# Substitutions in a minibinder against a Mesorhizobium DUF2285 protein

The target was the DUF2285 domain-containing protein from Mesorhizobium sp.

Target sequence: MEDEDWIDNEAPELAGVTPYDVAHFPTYVVLLMAQDKGIDWRKVARATLNIDPERQPERARRVWASHLARARWLATSGCDRLRSDLLQ

Starting minibinder: QKKRRRRRRVIRLFRKQLRKARRILRILLEEEGEDDPEEVEELLKSLEEFMDSDEFEEFIRAFARLA

Structure prediction before any mutation:
Amino acid sequence: MEDEDWIDNEAPELAGVTPYDVAHFPTYVVLLMAQDKGIDWRKVARATLNIDPERQPERARRVWASHLARARWLATSGCDRLRSDLLQ
Amino acid sequence: QKKRRRRRRVIRLFRKQLRKARRILRILLEEEGEDDPEEVEELLKSLEEFMDSDEFEEFIRAFARLA
């Protein structure tokens, strides 16, 4: 169903926070927390991205990797911006 | 007061979204927990602590400004 394919193959690469990022905030949080603990990416992709890594291994890997990269960027770049705001 | 009320609304929205993240983590624990149940339980605890933290409130406030 289209609702199950809500996630794009590639996360945004824009410098600012997008509406897509807001909608996928829960996905980013889980990706970061799971990566920090070293949980198997295939399990994470199934649970967070609703992609079956056995049926679509290439898509699961691509979506997982791109959204994890976006989540990391938001966490570090957003953190830097938060830090800048606090120093005012 | 409008800024403060809008911030509260954004915080409530993201806190609701983080409850979705908790549900996803619970699914991981129940379906794949036989491999690493302790790690998923640690993630659930960390998420609960983060949702109640001042860091979460501060993060959401700045995040809403950037969005």

All structures and outcomes here were computed, and none was measured in the laboratory.

## Step 1

The substitutions Lys20 to Arg and Glu58 to Asp in the binder were predicted to be harmless but brought no gain. Both preserved charge, and neither version could be placed reliably on the target. The starting design remained the incumbent, the best design so far.

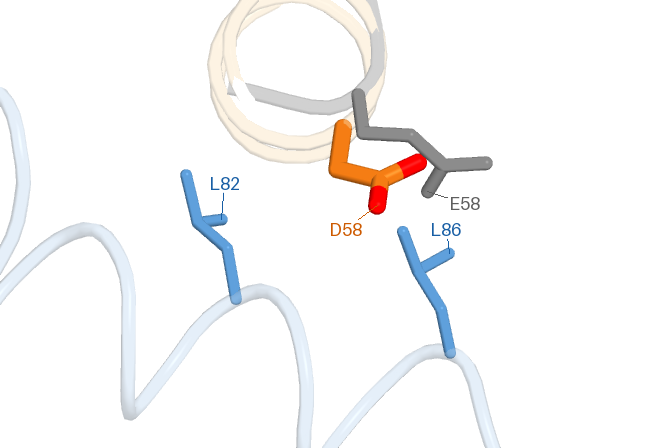
Glu58 to Asp near target Leu82 and Leu86, with the old binder laid onto the new pose, the old side chain gray, the new one orange and target residues blue. Here and below, any dashes link polar atoms that lie close in one sampled model; the description keeps to bonds found in a majority of the models.

## Step 2

Lys20 to Phe, Ile24 to Phe and Leu43 to Ser were together predicted to be harmful and were dropped. Helix 1 gained two aromatic rings and helix 2 lost a hydrophobic side chain, but without a trustworthy pose, contacts could not explain the result.

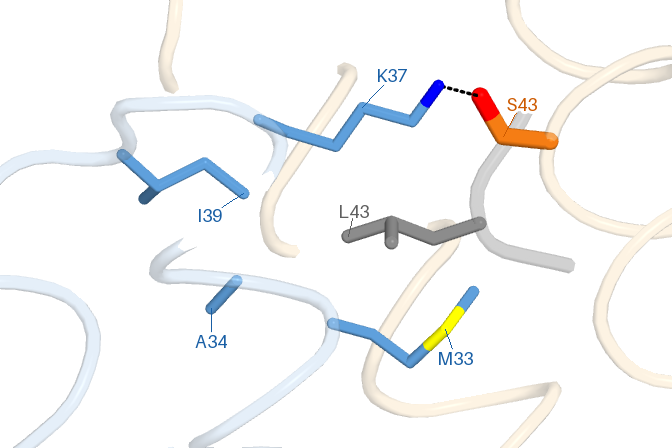
Leu43 to Ser beside target Met33, Ala34, Lys37 and Ile39.

## Step 3

On its own, Leu43 to Ile was predicted to be neutral. Moving the branch point of this side chain left the binder's placement uncertain, and the incumbent stood.

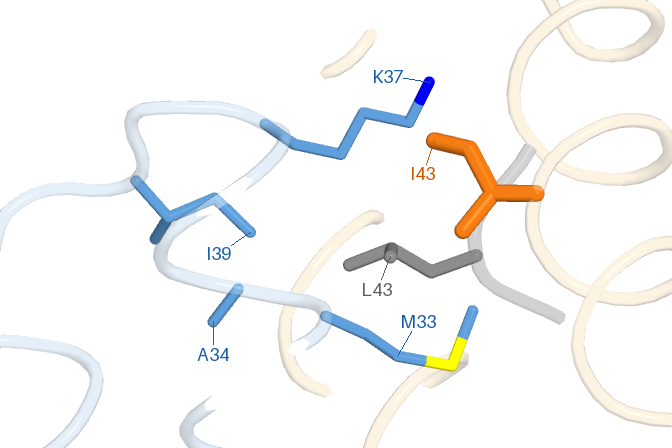
Leu43 to Ile beside target Met33, Ala34, Lys37 and Ile39.

## Step 4

Phe14 to Met, Phe59 to Tyr and Ala62 to Leu made no appreciable difference to the prediction. Reshaping these largely hydrophobic positions on helices 1 and 3 produced no dependable pose, and none was kept.

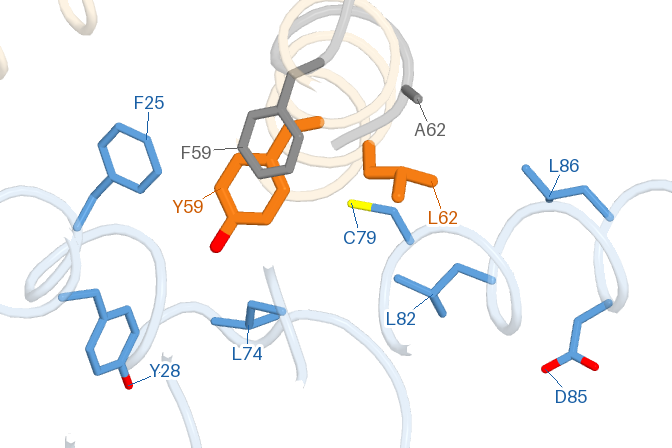
Phe59 to Tyr and Ala62 to Leu amid target residues including Phe25, Leu74, Cys79 and Leu82.

## Step 5

Leu43 to Trp with Glu55 to Pro was predicted to be helpful, and the variant became the incumbent. The binder now had a credible pose. Trp43, on helix 2, lay against target Met33, Lys37 and Ile39, while Pro55, at the start of helix 3, met target Cys79.

A broad indole ring can cover both hydrophobic side chains and the carbon stem of a lysine, and proline suits the first turn of a helix. Either could have settled the pose, since neither was tried alone.

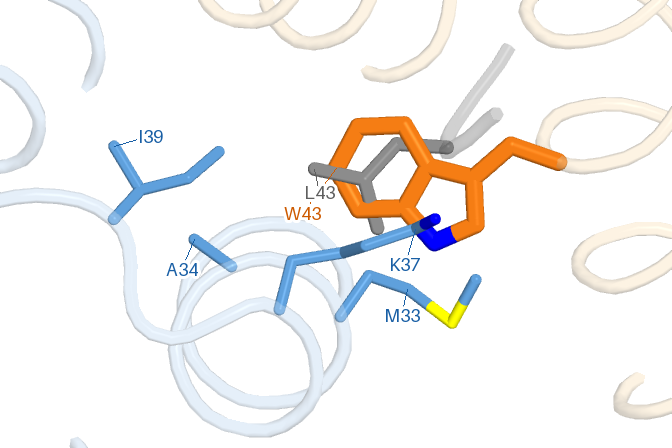
Leu43 to Trp beside target Met33, Ala34, Lys37 and Ile39.

## Step 6

The combination of Ile24 to Val, Trp43 to Val and Ala62 to Tyr was predicted to be harmful and was rejected. In the incumbent, Ile24 had rested on target Val30, Ala47 and Thr48, Trp43 had covered the patch around target Met33, and Ala62 had grazed target Val17. The variant lost its defined pose, plausibly because two contacting side chains shrank, although the bulky tyrosine may also have interfered.

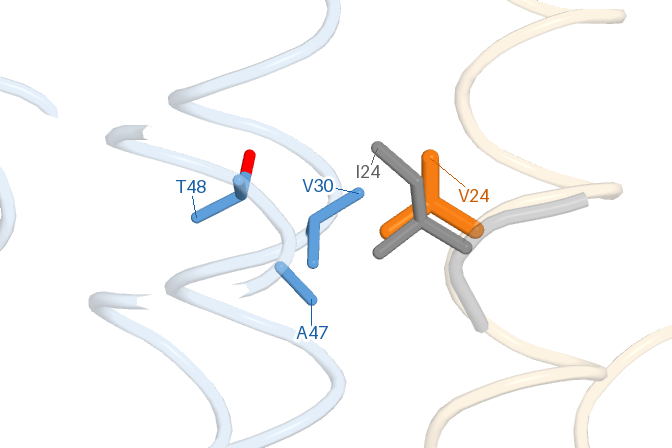
Ile24 to Val near target Val30, Ala47 and Thr48.

## Step 7

Harm was also predicted for Ser46 to Val with Ala62 to Glu, so the incumbent stayed. The original residues had only brushed target Met33 and Val17, respectively, yet the pose became unreliable. A charge near hydrophobic surface may have been costly, as may a β-branched valine within helix 2.

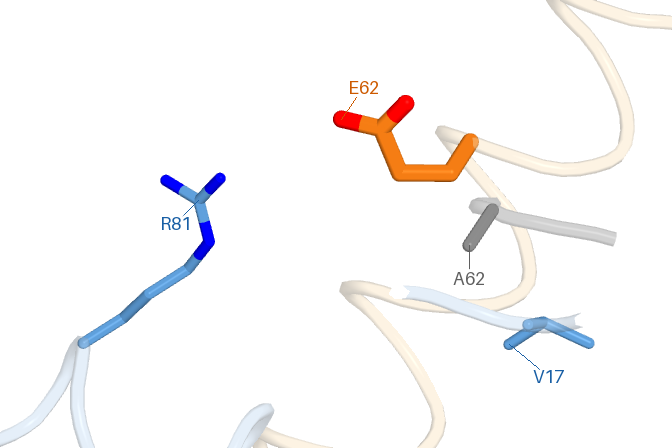
Ala62 to Glu near target Val17 and Arg81, with the variant laid onto the earlier pose.

## Step 8

Ile24 to Thr and Leu66 to Val were predicted to be harmless, though no improvement, and were not adopted. Thr24 held on to target Val30 and Ala47 but lost Thr48. Val66 scarcely reached target Val17, which Leu66 had pressed against, and binder Trp43 lost target Ile39. These contacts apparently mattered little in this design.

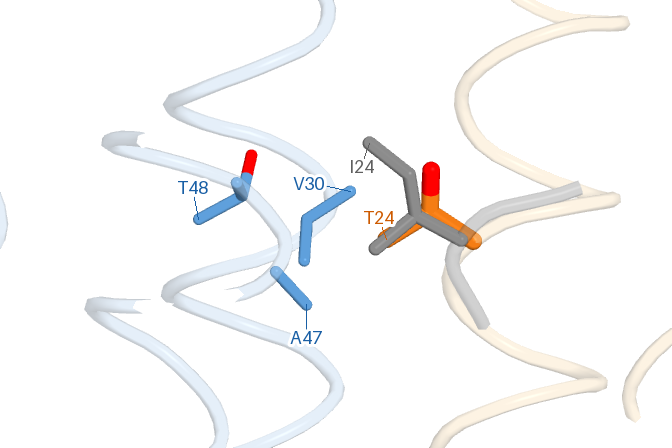
Ile24 to Thr near target Val30, Ala47 and Thr48.

## Step 9

The single substitution Ile24 to Leu was predicted to be helpful and was carried forward. The side chain left target Val30, Ala47 and Thr48 for Pro26 and Thr27. Farther along helix 1, binder Ile27 gained target Ala47, and binder Glu31 met target Lys43 and formed a salt bridge with Arg46. Meanwhile, binder Phe14 and Leu18 lost target Phe25, and Leu18 also lost Val29.

Leucine matches isoleucine in size but branches farther from the backbone. That shape seems to have let helix 1 settle differently, bringing its acidic end toward the target's basic residues.

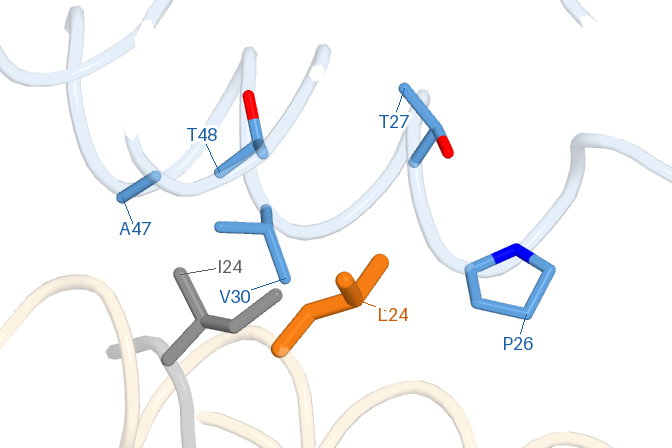
Ile24 to Leu among target Pro26, Thr27, Val30, Ala47 and Thr48.

## Step 10

Gln17 to Leu, Leu47 to Val and Arg65 to Ala were predicted to be very harmful and were discarded. Gln17 had lain on target Phe25 and Pro26, and Leu47 on target Val29 and Met33. Arg65 had touched target Leu86 and hydrogen-bonded to the backbone of Asp85. With contacts on all three helices altered at once, the loss of a reliable pose could not be assigned to one substitution.

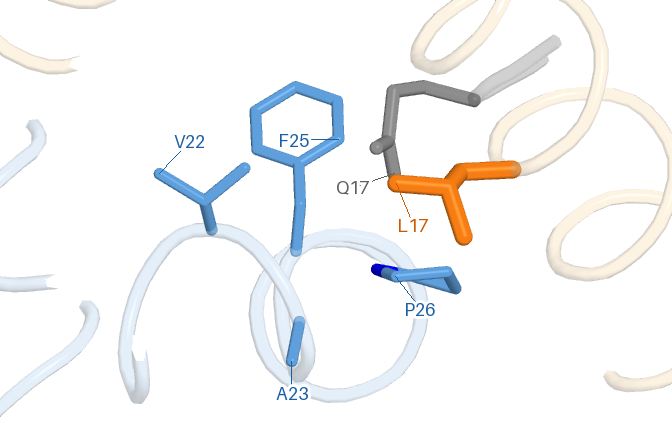
Gln17 to Leu near target Val22, Ala23, Phe25 and Pro26.

## Step 11

Lys20 to Arg and Phe59 to Tyr, predicted to be helpful together, gave a new incumbent. Arg20 retained the contact with target Pro26 and added a hydrogen bond to the backbone of Ala23. Tyr59 kept target Val17 and Leu74, exchanged Asp21 and Phe25 for Gly78, and hydrogen-bonded to the backbone of Leu74, Gly78 and Cys79. Binder Gln17 also gained a bond to the backbone of target Val22, while binder Leu47 lost target Val29.

The guanidinium and hydroxyl groups probably helped by pairing with accessible backbone atoms. Both substitutions had appeared in neutral combinations in steps 1 and 4, which suggests that their value depended on an established pose.

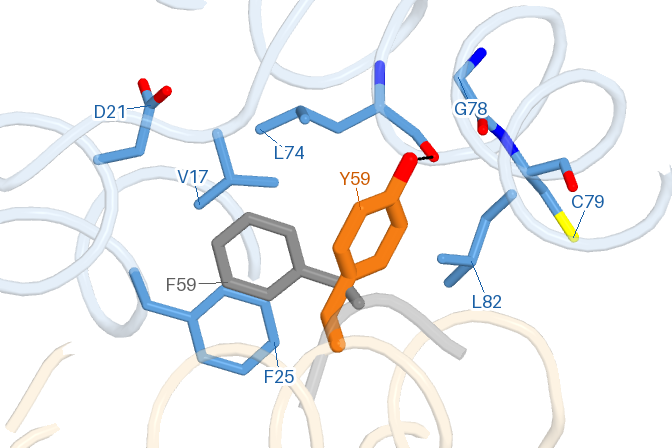
Phe59 to Tyr among target residues including Val17, Leu74, Gly78 and Cys79.

## Step 12

Arg23 to Gln with Glu32 to Pro was predicted to be severely harmful, and neither was retained. Arg23 had only skimmed target Asp5, whereas Glu32 had contacted target Ile39 and formed a salt bridge with Lys43. Proline removed that charge and may have distorted the end of helix 1, making it the likelier reason that the binder could no longer be placed.

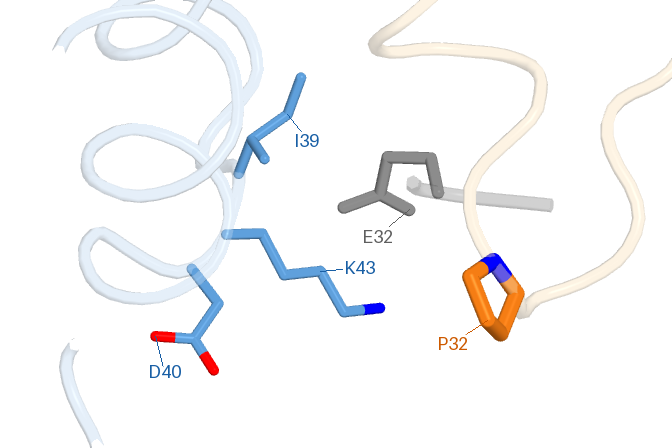
Glu32 to Pro near target Ile39, Asp40 and Lys43, with the variant laid onto the earlier pose.

## Step 13

Ala21 to Ser and Phe56 to Tyr were predicted to be harmful, leaving the incumbent in place. Ser21 still met target Pro26. Tyr56 kept target Phe25 and Val29 but lost Leu32 and Ala75, and binder Tyr59 lost its bond to target Gly78. The hydroxyl at position 56 may have been poorly accommodated in these hydrophobic surroundings.

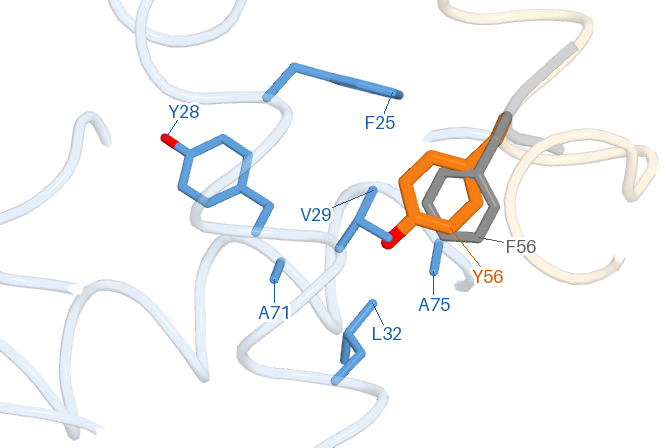
Phe56 to Tyr among target residues including Phe25, Val29, Leu32 and Ala75.

## Step 14

Leu28 to Ile alone was predicted to be very harmful and was rejected. Leu28, on helix 1, had nestled among target Ile39, Val44 and Ala47, and its isomer gave no convincing pose. This pocket apparently required leucine's shape, or the helix tolerated β-branching poorly here.

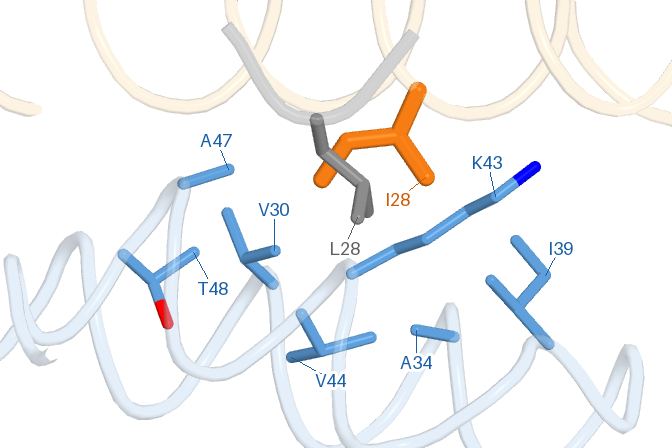
Leu28 to Ile among target residues including Ile39, Lys43, Val44 and Ala47.

## Step 15

For Gln17 to Thr with Ala21 to Arg, the predicted effect was strongly harmful, and the incumbent held. Gln17 had bonded to the backbone of target Val22 and lain against Phe25 and Pro26, with binder Ala21 also against that proline. Threonine may have been too short for the bond, or arginine too large for the space, and either could explain why the pose became uncertain.

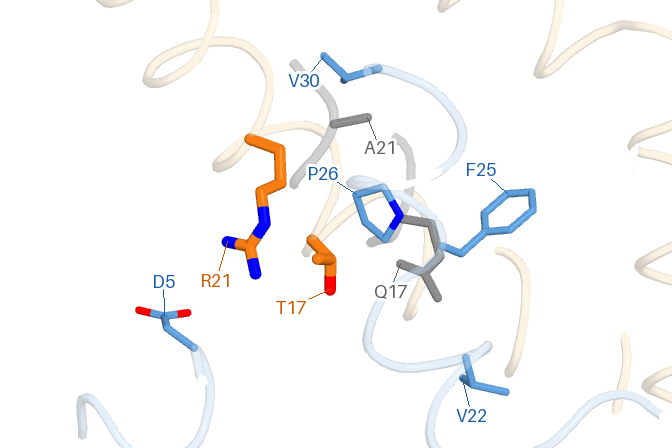
Ala21 to Arg and Gln17 to Thr near target Val22, Phe25 and Pro26, with the variant laid onto the earlier pose.

## Step 16

Asp54 to Ser and Phe56 to Trp were predicted to be harmless but did not displace the incumbent. Loop position 54 gave up a marginal contact with target Arg83. Trp56 kept all of phenylalanine's partners and added target Tyr28 and Leu74. Binder Leu47 and Phe63 gained target Val29 and Pro19, respectively, while binder Leu24 lost target Thr27. The larger ring evidently fitted, but broader contact did not make a better design.

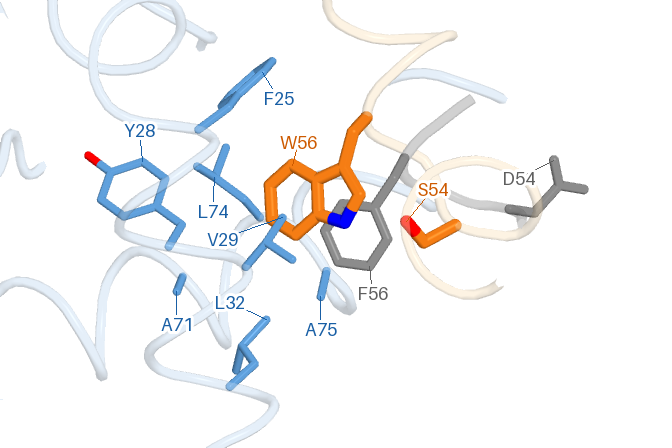
Phe56 to Trp and Asp54 to Ser, with target residues including Phe25, Tyr28, Leu32 and Leu74.

## Step 17

Met51 to Phe was predicted to be harmful and was not kept. The methionine, on helix 2, had reached target Phe25 and Val29, but the ring met only Val29. Binder Pro55 also lost target Ala75, and binder Tyr59 its bond to target Gly78, suggesting that the rigid ring disturbed the seating of helix 3.

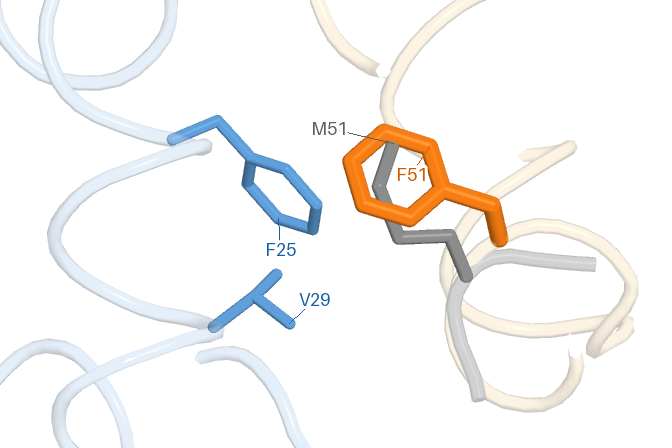
Met51 to Phe beside target Phe25 and Val29.

## Step 18

Lys2 to Arg, Glu39 to Thr and Asp54 to Pro were jointly predicted to be helpful, and all entered the incumbent. Positions 2 and 39 had no lasting target contact before or after, and Pro54 lost the aspartate's faint touch on target Arg83. Contacts therefore did not explain the gain, though proline may have stiffened the loop before helix 3.

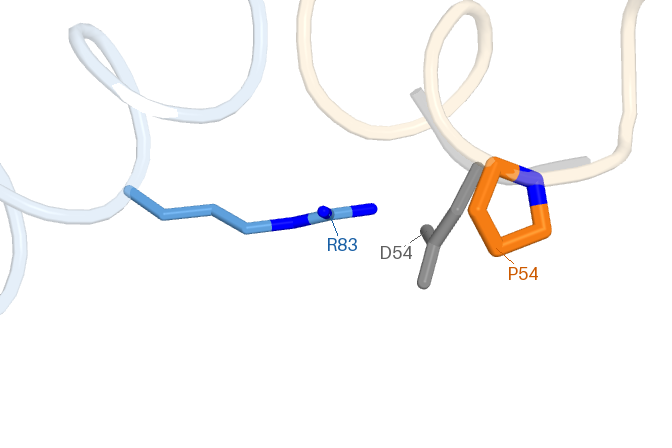
Asp54 to Pro near target Arg83.

## Step 19

Retried on the new incumbent, Met51 to Phe was again predicted to be harmful and was dropped. This time the ring added target Phe25 to methionine's contact with Val29, and binder Tyr59 gained target Gly78. However, binder Phe63 lost target Val17 and Phe25, and binder Leu28 lost target Lys43. In both attempts, the ring seemed to cost contacts elsewhere.

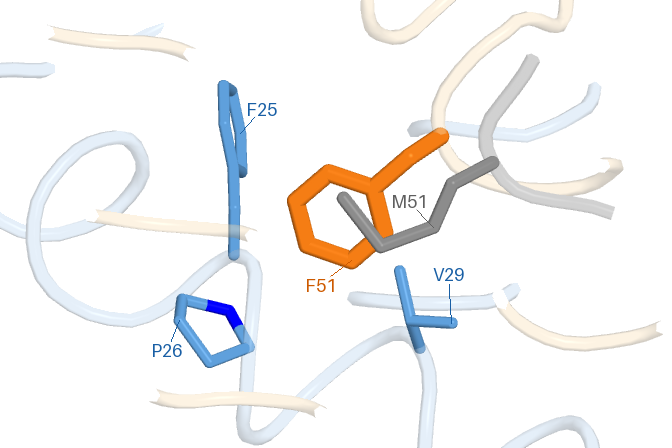
Met51 to Phe beside target Phe25, Pro26 and Val29.

## What the target wanted from a binder

The best design came from step 18 and was predicted to be far better than the start, with a confidently modelled interface. It carried Lys2 to Arg, Lys20 to Arg, Ile24 to Leu, Glu39 to Thr, Leu43 to Trp, Asp54 to Pro, Glu55 to Pro and Phe59 to Tyr.

Final sequence: QRKRRRRRRVIRLFRKQLRRARRLLRILLEEEGEDDPETVEEWLKSLEEFMDSPPFEEYIRAFARLA

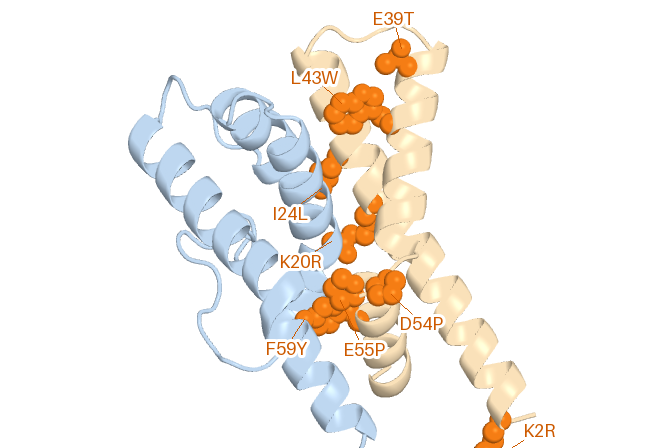
The final complex, with the target pale blue, the binder pale orange and side chains that differ from the start as orange spheres.

The predictions favored a closely fitted hydrophobic face across all three binder helices. Leucine was preferred to isoleucine at position 24, against target Pro26 and Thr27, and especially at 28, among target Ile39, Val44 and Ala47. The favored design placed a broad Trp43 over target Met33, Lys37 and Ile39, and a compact Pro55 against target Ala75 and Cys79. Position 56 suited phenylalanine, or tolerated tryptophan, against target Phe25, Val29 and Leu32. Binder Phe50, Ile60 and Phe63 extended this face but were never varied.

Around it, the predictions favored polar groups with specific partners. Binder Gln17, Arg20 and Tyr59 hydrogen-bonded to the target's backbone, while Glu31, Glu32 and Glu58 paired with target Arg46, Lys43 and Arg83, respectively.

The clearest residues to avoid in the binder were isoleucine at 28 and phenylalanine in place of the flexible Met51, each predicted to be harmful alone. Less certainly, because they came in combinations, the predictions disfavored replacing Gln17, enlarging Ala21, putting proline at 32, shrinking Trp43 or Leu47, adding a hydroxyl to Phe56, and placing glutamate or tyrosine at 62.